The target was a DUF4326 domain-containing protein.

Target sequence: MTPQRIQRKRTKGWRMPPNTVSVTRPGKWGNPFTGVAAAANFKTWLAGNPVLNIHAGRPPSAEAIRAELAGKNLACWCKVGEPCHGDVLLEVANS

Starting nanobody, numbered sequentially along the chain: QVQLQESGGGLVQAGGSLRLSCAASGSIKSFLFVDWDRQAPGKQRELVATIFSKGLTIYADSVKGRFTISRDNAKNTVYLQMNSLKPEDTAVYYCNALFTVNGDRLAFYWGQGTQVTVSS

All structures and binding outcomes here came from prediction rather than measurement.

## Step 1: S53R

In a word, the prediction for S53R was neutral. The serine in the binder's CDR2 had hydrogen-bonded to target E91, and arginine made a salt bridge there instead. Meanwhile, target K43 lost its packing with binder D35 and its hydrogen bond to binder T50, which may have offset the new charge pair. The parent sequence stayed unchanged.

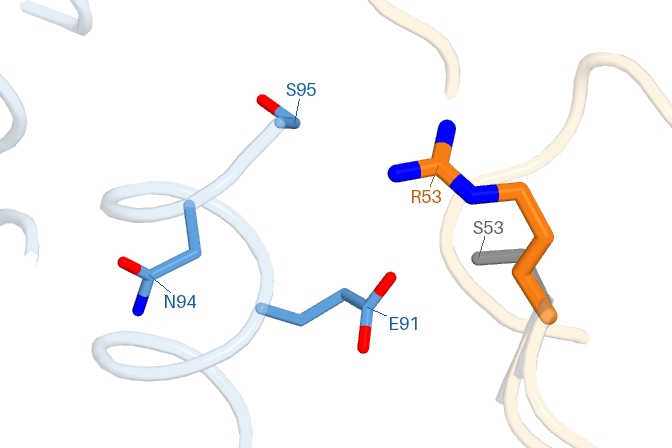
S53R is shown with the old side chain in gray, the new one in orange, and target E91, N94 and S95 in blue. Only one of the repeated predictions is pictured each time, with dashes for its possible hydrogen bonds; the discussion ignores those that don't recur across predictions.

## Step 2: F108Q

All told, the F108Q variant was predicted to bind more strongly. The CDR3 phenylalanine had rested against target A47, whereas glutamine packed against nearby target T44 and hydrogen-bonded to it. An amide plausibly suited this polar spot on the helix better than a ring. Binder framework residues Q44 and E46 also gained contact with target A37 and V36, respectively. F108Q entered the parent sequence.

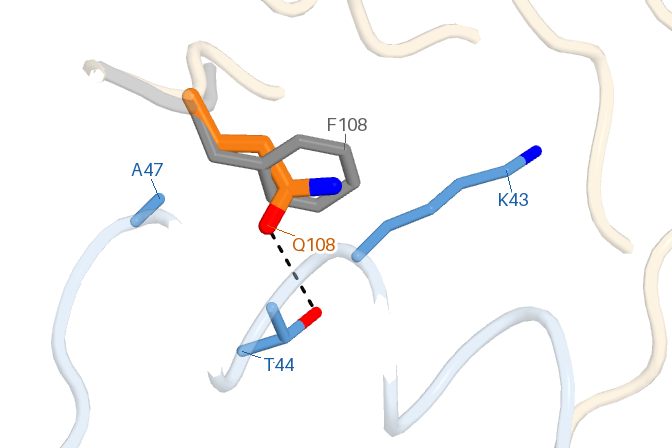
F108Q is shown beside target K43, T44 and A47.

## Step 3: I58L

Modelled with the target, the I58L variant seemed no different as a binder. In CDR2, isoleucine had lain against target loop residues G81, E82 and P83 and helix residue D87. Leucine, which branches farther from the backbone, kept only G81 and D87, at no apparent cost. It was not adopted.

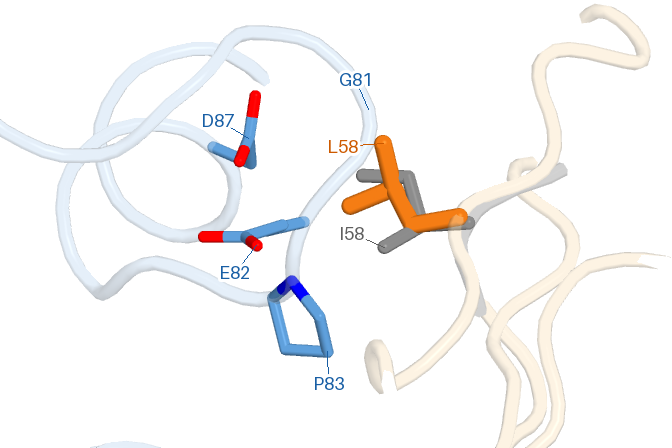
I58L is shown with target G81, E82, P83 and D87.

## Step 4: L106W

The predicted interaction suffered badly with L106W. The CDR3 leucine had occupied a hydrophobic patch formed by target L46, A62 and V92. Tryptophan kept these and reached target S61 and I65, but binder L32 lost contact with target E91 and V92. The double ring may have been too bulky to fit without disturbing its surroundings. The parent sequence kept leucine.

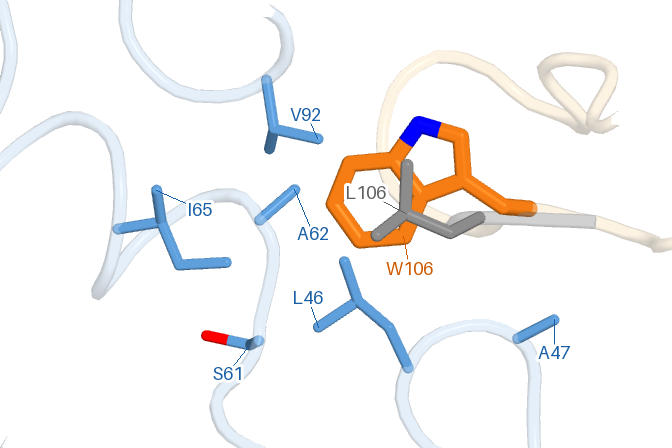
L106W is shown among target L46, A47, S61, A62, I65 and V92.

## Step 5: Q108E

Neutral best summed up the computed effect of Q108E. Glutamate preserved glutamine's packing and hydrogen bond with target T44, and added packing and a salt bridge with target K43. Binder N96 and L98 also met that lysine. The added contacts brought no clear gain, perhaps because partly burying a charge has its own cost. Q108 stayed.

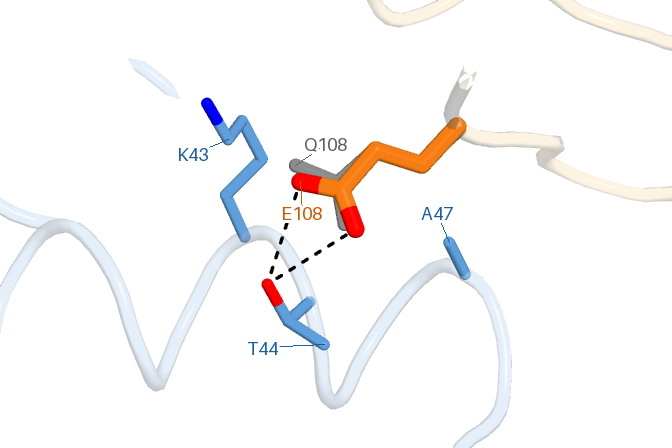
Q108E is shown next to target K43, T44 and A47.

## Step 6: Y59K

Overall, the Y59K variant was expected to bind much like the parent sequence. This CDR2 position made a backbone-to-backbone hydrogen bond with target G81 both before and after, which probably explained the tolerance. Neighbouring binder I58 lost contact with target E82 and P83. The mutation was not kept.

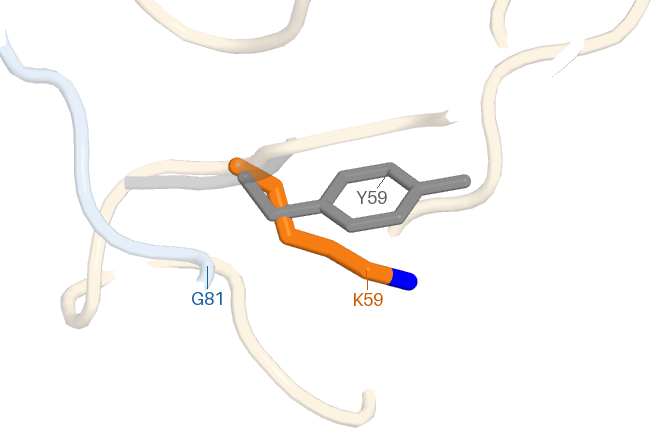
Y59K is shown with target G81.

## Step 7: L106F

In the modelled complex, the L106F variant appeared to be a stronger binder. Phenylalanine retained leucine's contacts with target L46, A62 and V92 and extended to A47, S61 and I65. Binder D104 gained a hydrogen bond to target S61, although binder L32 lost touch with target V92. A single ring seemed to fill the patch more fully than leucine without the excess bulk of tryptophan. L106F joined F108Q in the parent sequence.

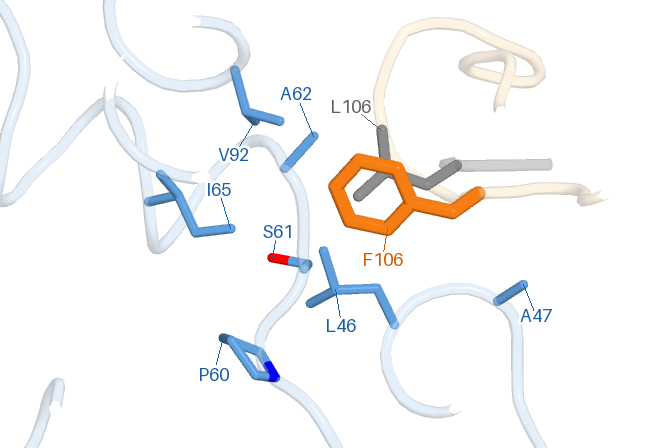
L106F is shown among target L46, A47, P60, S61, A62, I65 and V92.

## Step 8: D104L

With D104L, the predicted interaction suffered. The CDR3 aspartate had hydrogen-bonded to target S61 and the backbone of E63, and had packed against E63 despite their like charges. Its own backbone had bonded to that of target A62. Leucine only grazed A62, and binder F106 lost contact with target S61. Losing this polar network at the start of a target helix was the likely cause, and D104 was retained.

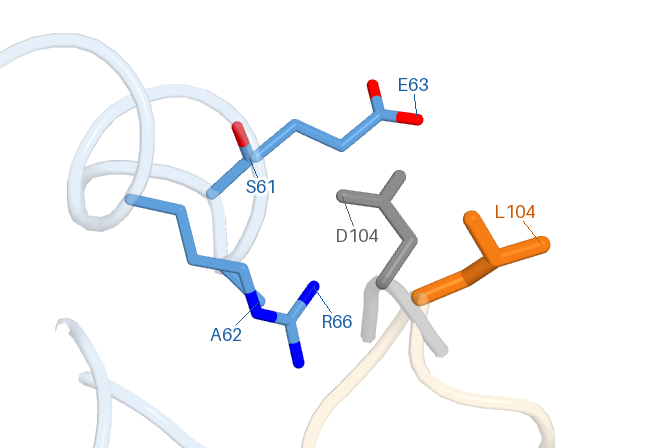
D104L is shown near target S61, A62, E63 and R66.

## Step 9: F52Y

The predicted verdict on F52Y was, in a word, neutral. The CDR2 phenylalanine had lain against target D87 and E91. Tyrosine did the same, while also touching target V88 and hydrogen-bonding to its backbone. That bond may only have repaid the cost of taking the hydroxyl out of water. F52 remained.

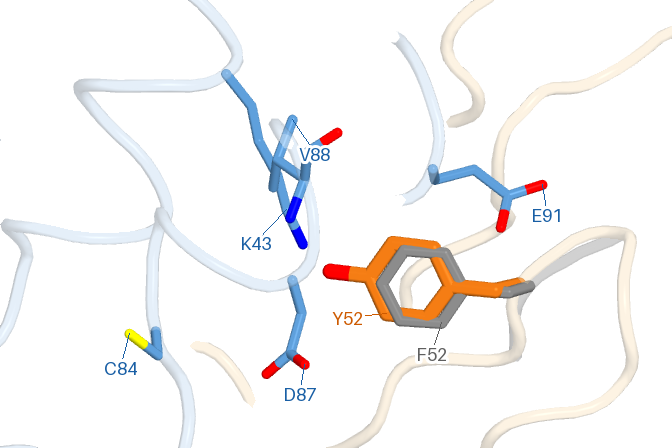
F52Y is shown with target K43, C84, D87, V88 and E91.

## Step 10: I58L

On balance, I58L, now tried alongside F106, was predicted to leave binding about the same. Isoleucine had contacted target G81, E82 and P83, while leucine touched G81 and D87. Either aliphatic shape apparently served beside this loop, and the parent sequence stood.

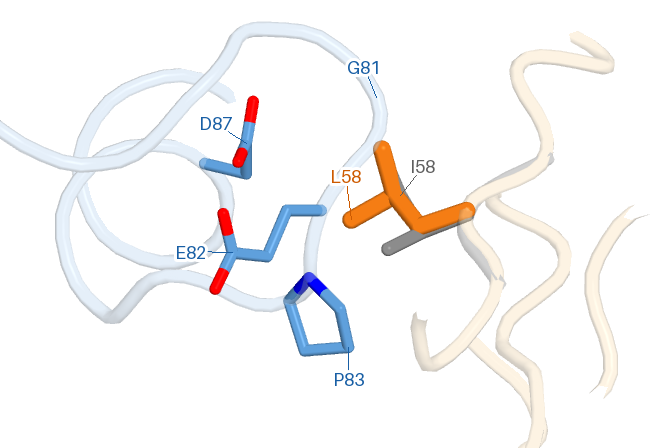
I58L is shown beside target G81, E82, P83 and D87.

## Step 11: I58Y

Modelled against the target, the I58Y variant looked like a weaker binder. Tyrosine kept the contacts with target G81 and P83 but lost E82. Binder D61 also ceased to sit near the like charge of target E82, which should have helped if anything. Leucine had lost E82 without penalty, so the large ring may simply have fitted less well. The mutation was dropped.

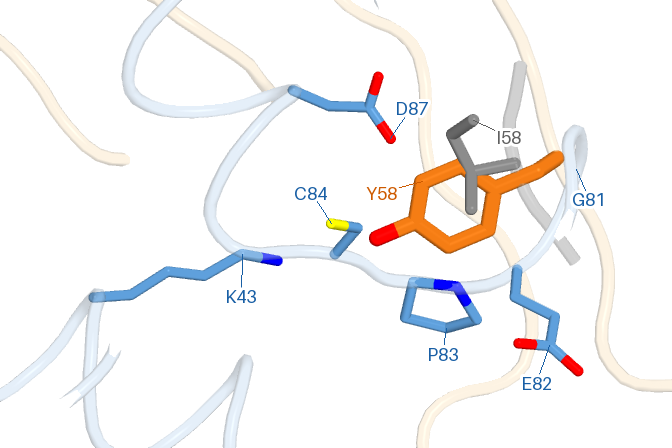
I58Y is shown with target K43, G81, E82, P83, C84 and D87.

## Step 12: L32W

The computed interaction suffered greatly with L32W. The CDR1 leucine had touched target E91, and tryptophan spread across target E91, V92 and S95 at the end of that helix. Poorly accommodated bulk was a possibility, but the contacts did not explain so large a decline. L32 was kept.

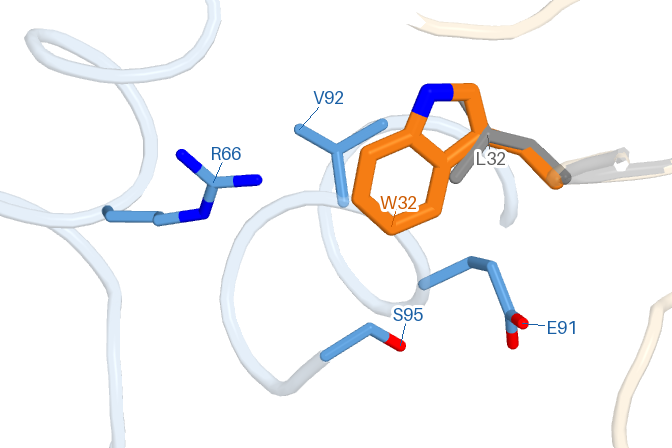
L32W is shown near target R66, E91, V92 and S95.

## Step 13: F33T

Put in a word, the prediction for F33T was better. The CDR1 phenylalanine had packed against target K43 and V88, and threonine kept only K43. At target E91, binder K54 gained a contact while binder L32 lost one. The smaller side chain may have let CDR1 and CDR2 settle more comfortably against the target. F33T was carried forward with L106F+F108Q.

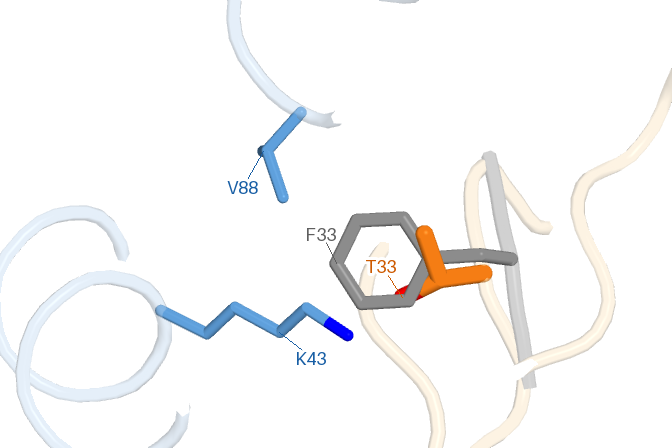
F33T is shown with target K43 and V88.

## Step 14: S53A

All told, the S53A variant was expected to bind no differently. Removing the hydroxyl cost the hydrogen bond to target E91 and left only a glancing contact. Together with the arginine result, this suggested that the bond contributed little. The parent sequence kept serine.

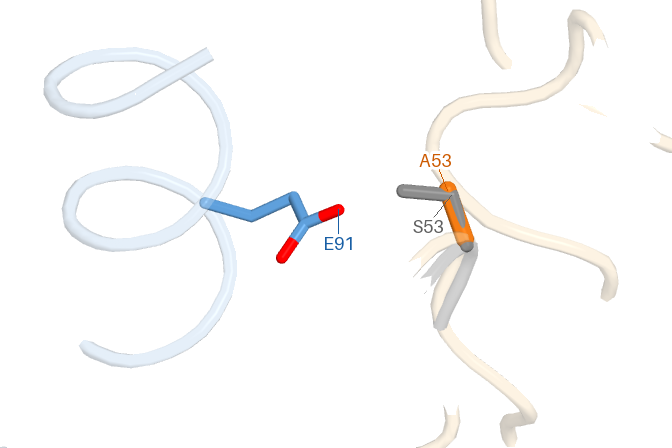
S53A is shown beside target E91.

## Step 15: D104I

The modelled D104I variant seemed about as good a binder as the parent sequence. Isoleucine gave up aspartate's contacts with target S61 and E63, including the like-charge pairing, but preserved the backbone hydrogen bond with target A62. Binder L32 regained contact with target E91. Since leucine at 104 had lost the backbone bond, that bond may have mattered most, though the two mutations were made in different parent sequences. D104 stayed.

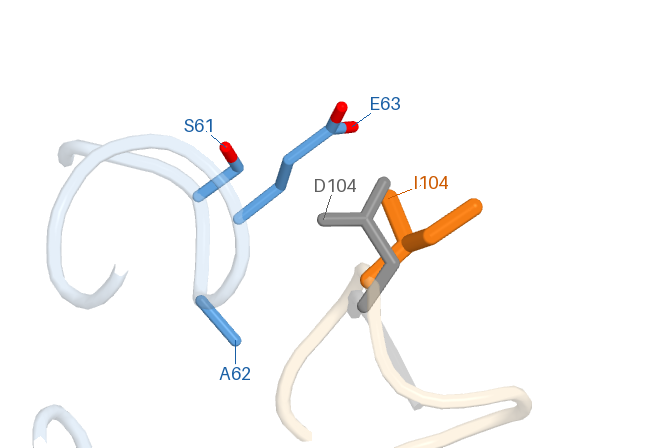
D104I is shown next to target S61, A62 and E63.

## Step 16: Y59N

The predicted interaction was essentially unaffected by Y59N. Like tyrosine and lysine, asparagine held the backbone hydrogen bond with target G81, again suggesting that the side chain mattered little. Binder framework residue L47 gained a contact with target A40. The mutation was not adopted.

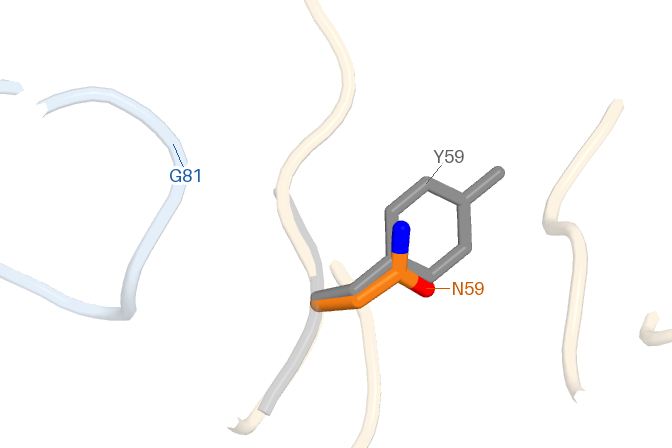
Y59N is shown beside target G81.

## The final design

The best design was F33T+L106F+F108Q. It was predicted to bind far better than the starting nanobody, and its interface was modelled with confidence.

Final sequence: QVQLQESGGGLVQAGGSLRLSCAASGSIKSFLTVDWDRQAPGKQRELVATIFSKGLTIYADSVKGRFTISRDNAKNTVYLQMNSLKPEDTAVYYCNALFTVNGDRFAQYWGQGTQVTVSS

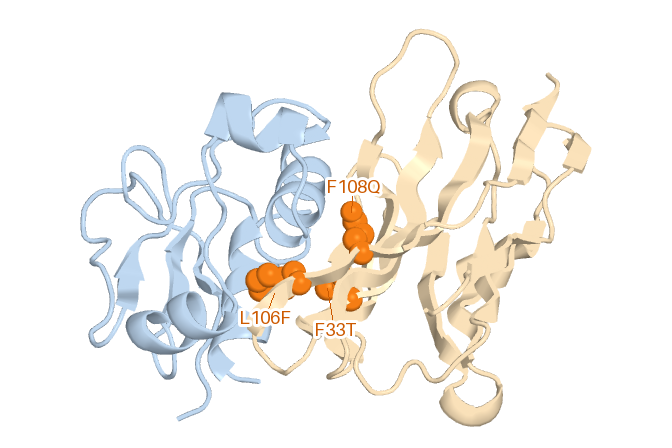
The final complex is shown with the target in pale blue, the binder in pale orange and the side chains of F33T+L106F+F108Q as orange spheres.

## What the predictions favored

In the binder's CDR3, the predictions favored phenylalanine at 106 on the hydrophobic patch around target L46, A62, I65 and V92. They also favored glutamine or glutamate at 108, hydrogen-bonded to target T44. Binder position 104 accepted aspartate or isoleucine, both of which kept the backbone bond to target A62.

In CDR1, small threonine was preferred to phenylalanine at 33, beside target K43. That lysine also formed a salt bridge with binder D35 and a hydrogen bond with binder T50, neither of which was varied. In CDR2, phenylalanine or tyrosine served at 52 against target D87 and E91, and isoleucine or leucine served at 58 beside target G81. Binder positions 53 and 59 tolerated every replacement tried.

New salt bridges from binder positions 53 and 108 brought no predicted gain. The mutations to avoid were leucine at 104, tyrosine at 58 and, above all, tryptophan at 32 or 106, where predicted binding fell sharply even as the side chain touched more of the target.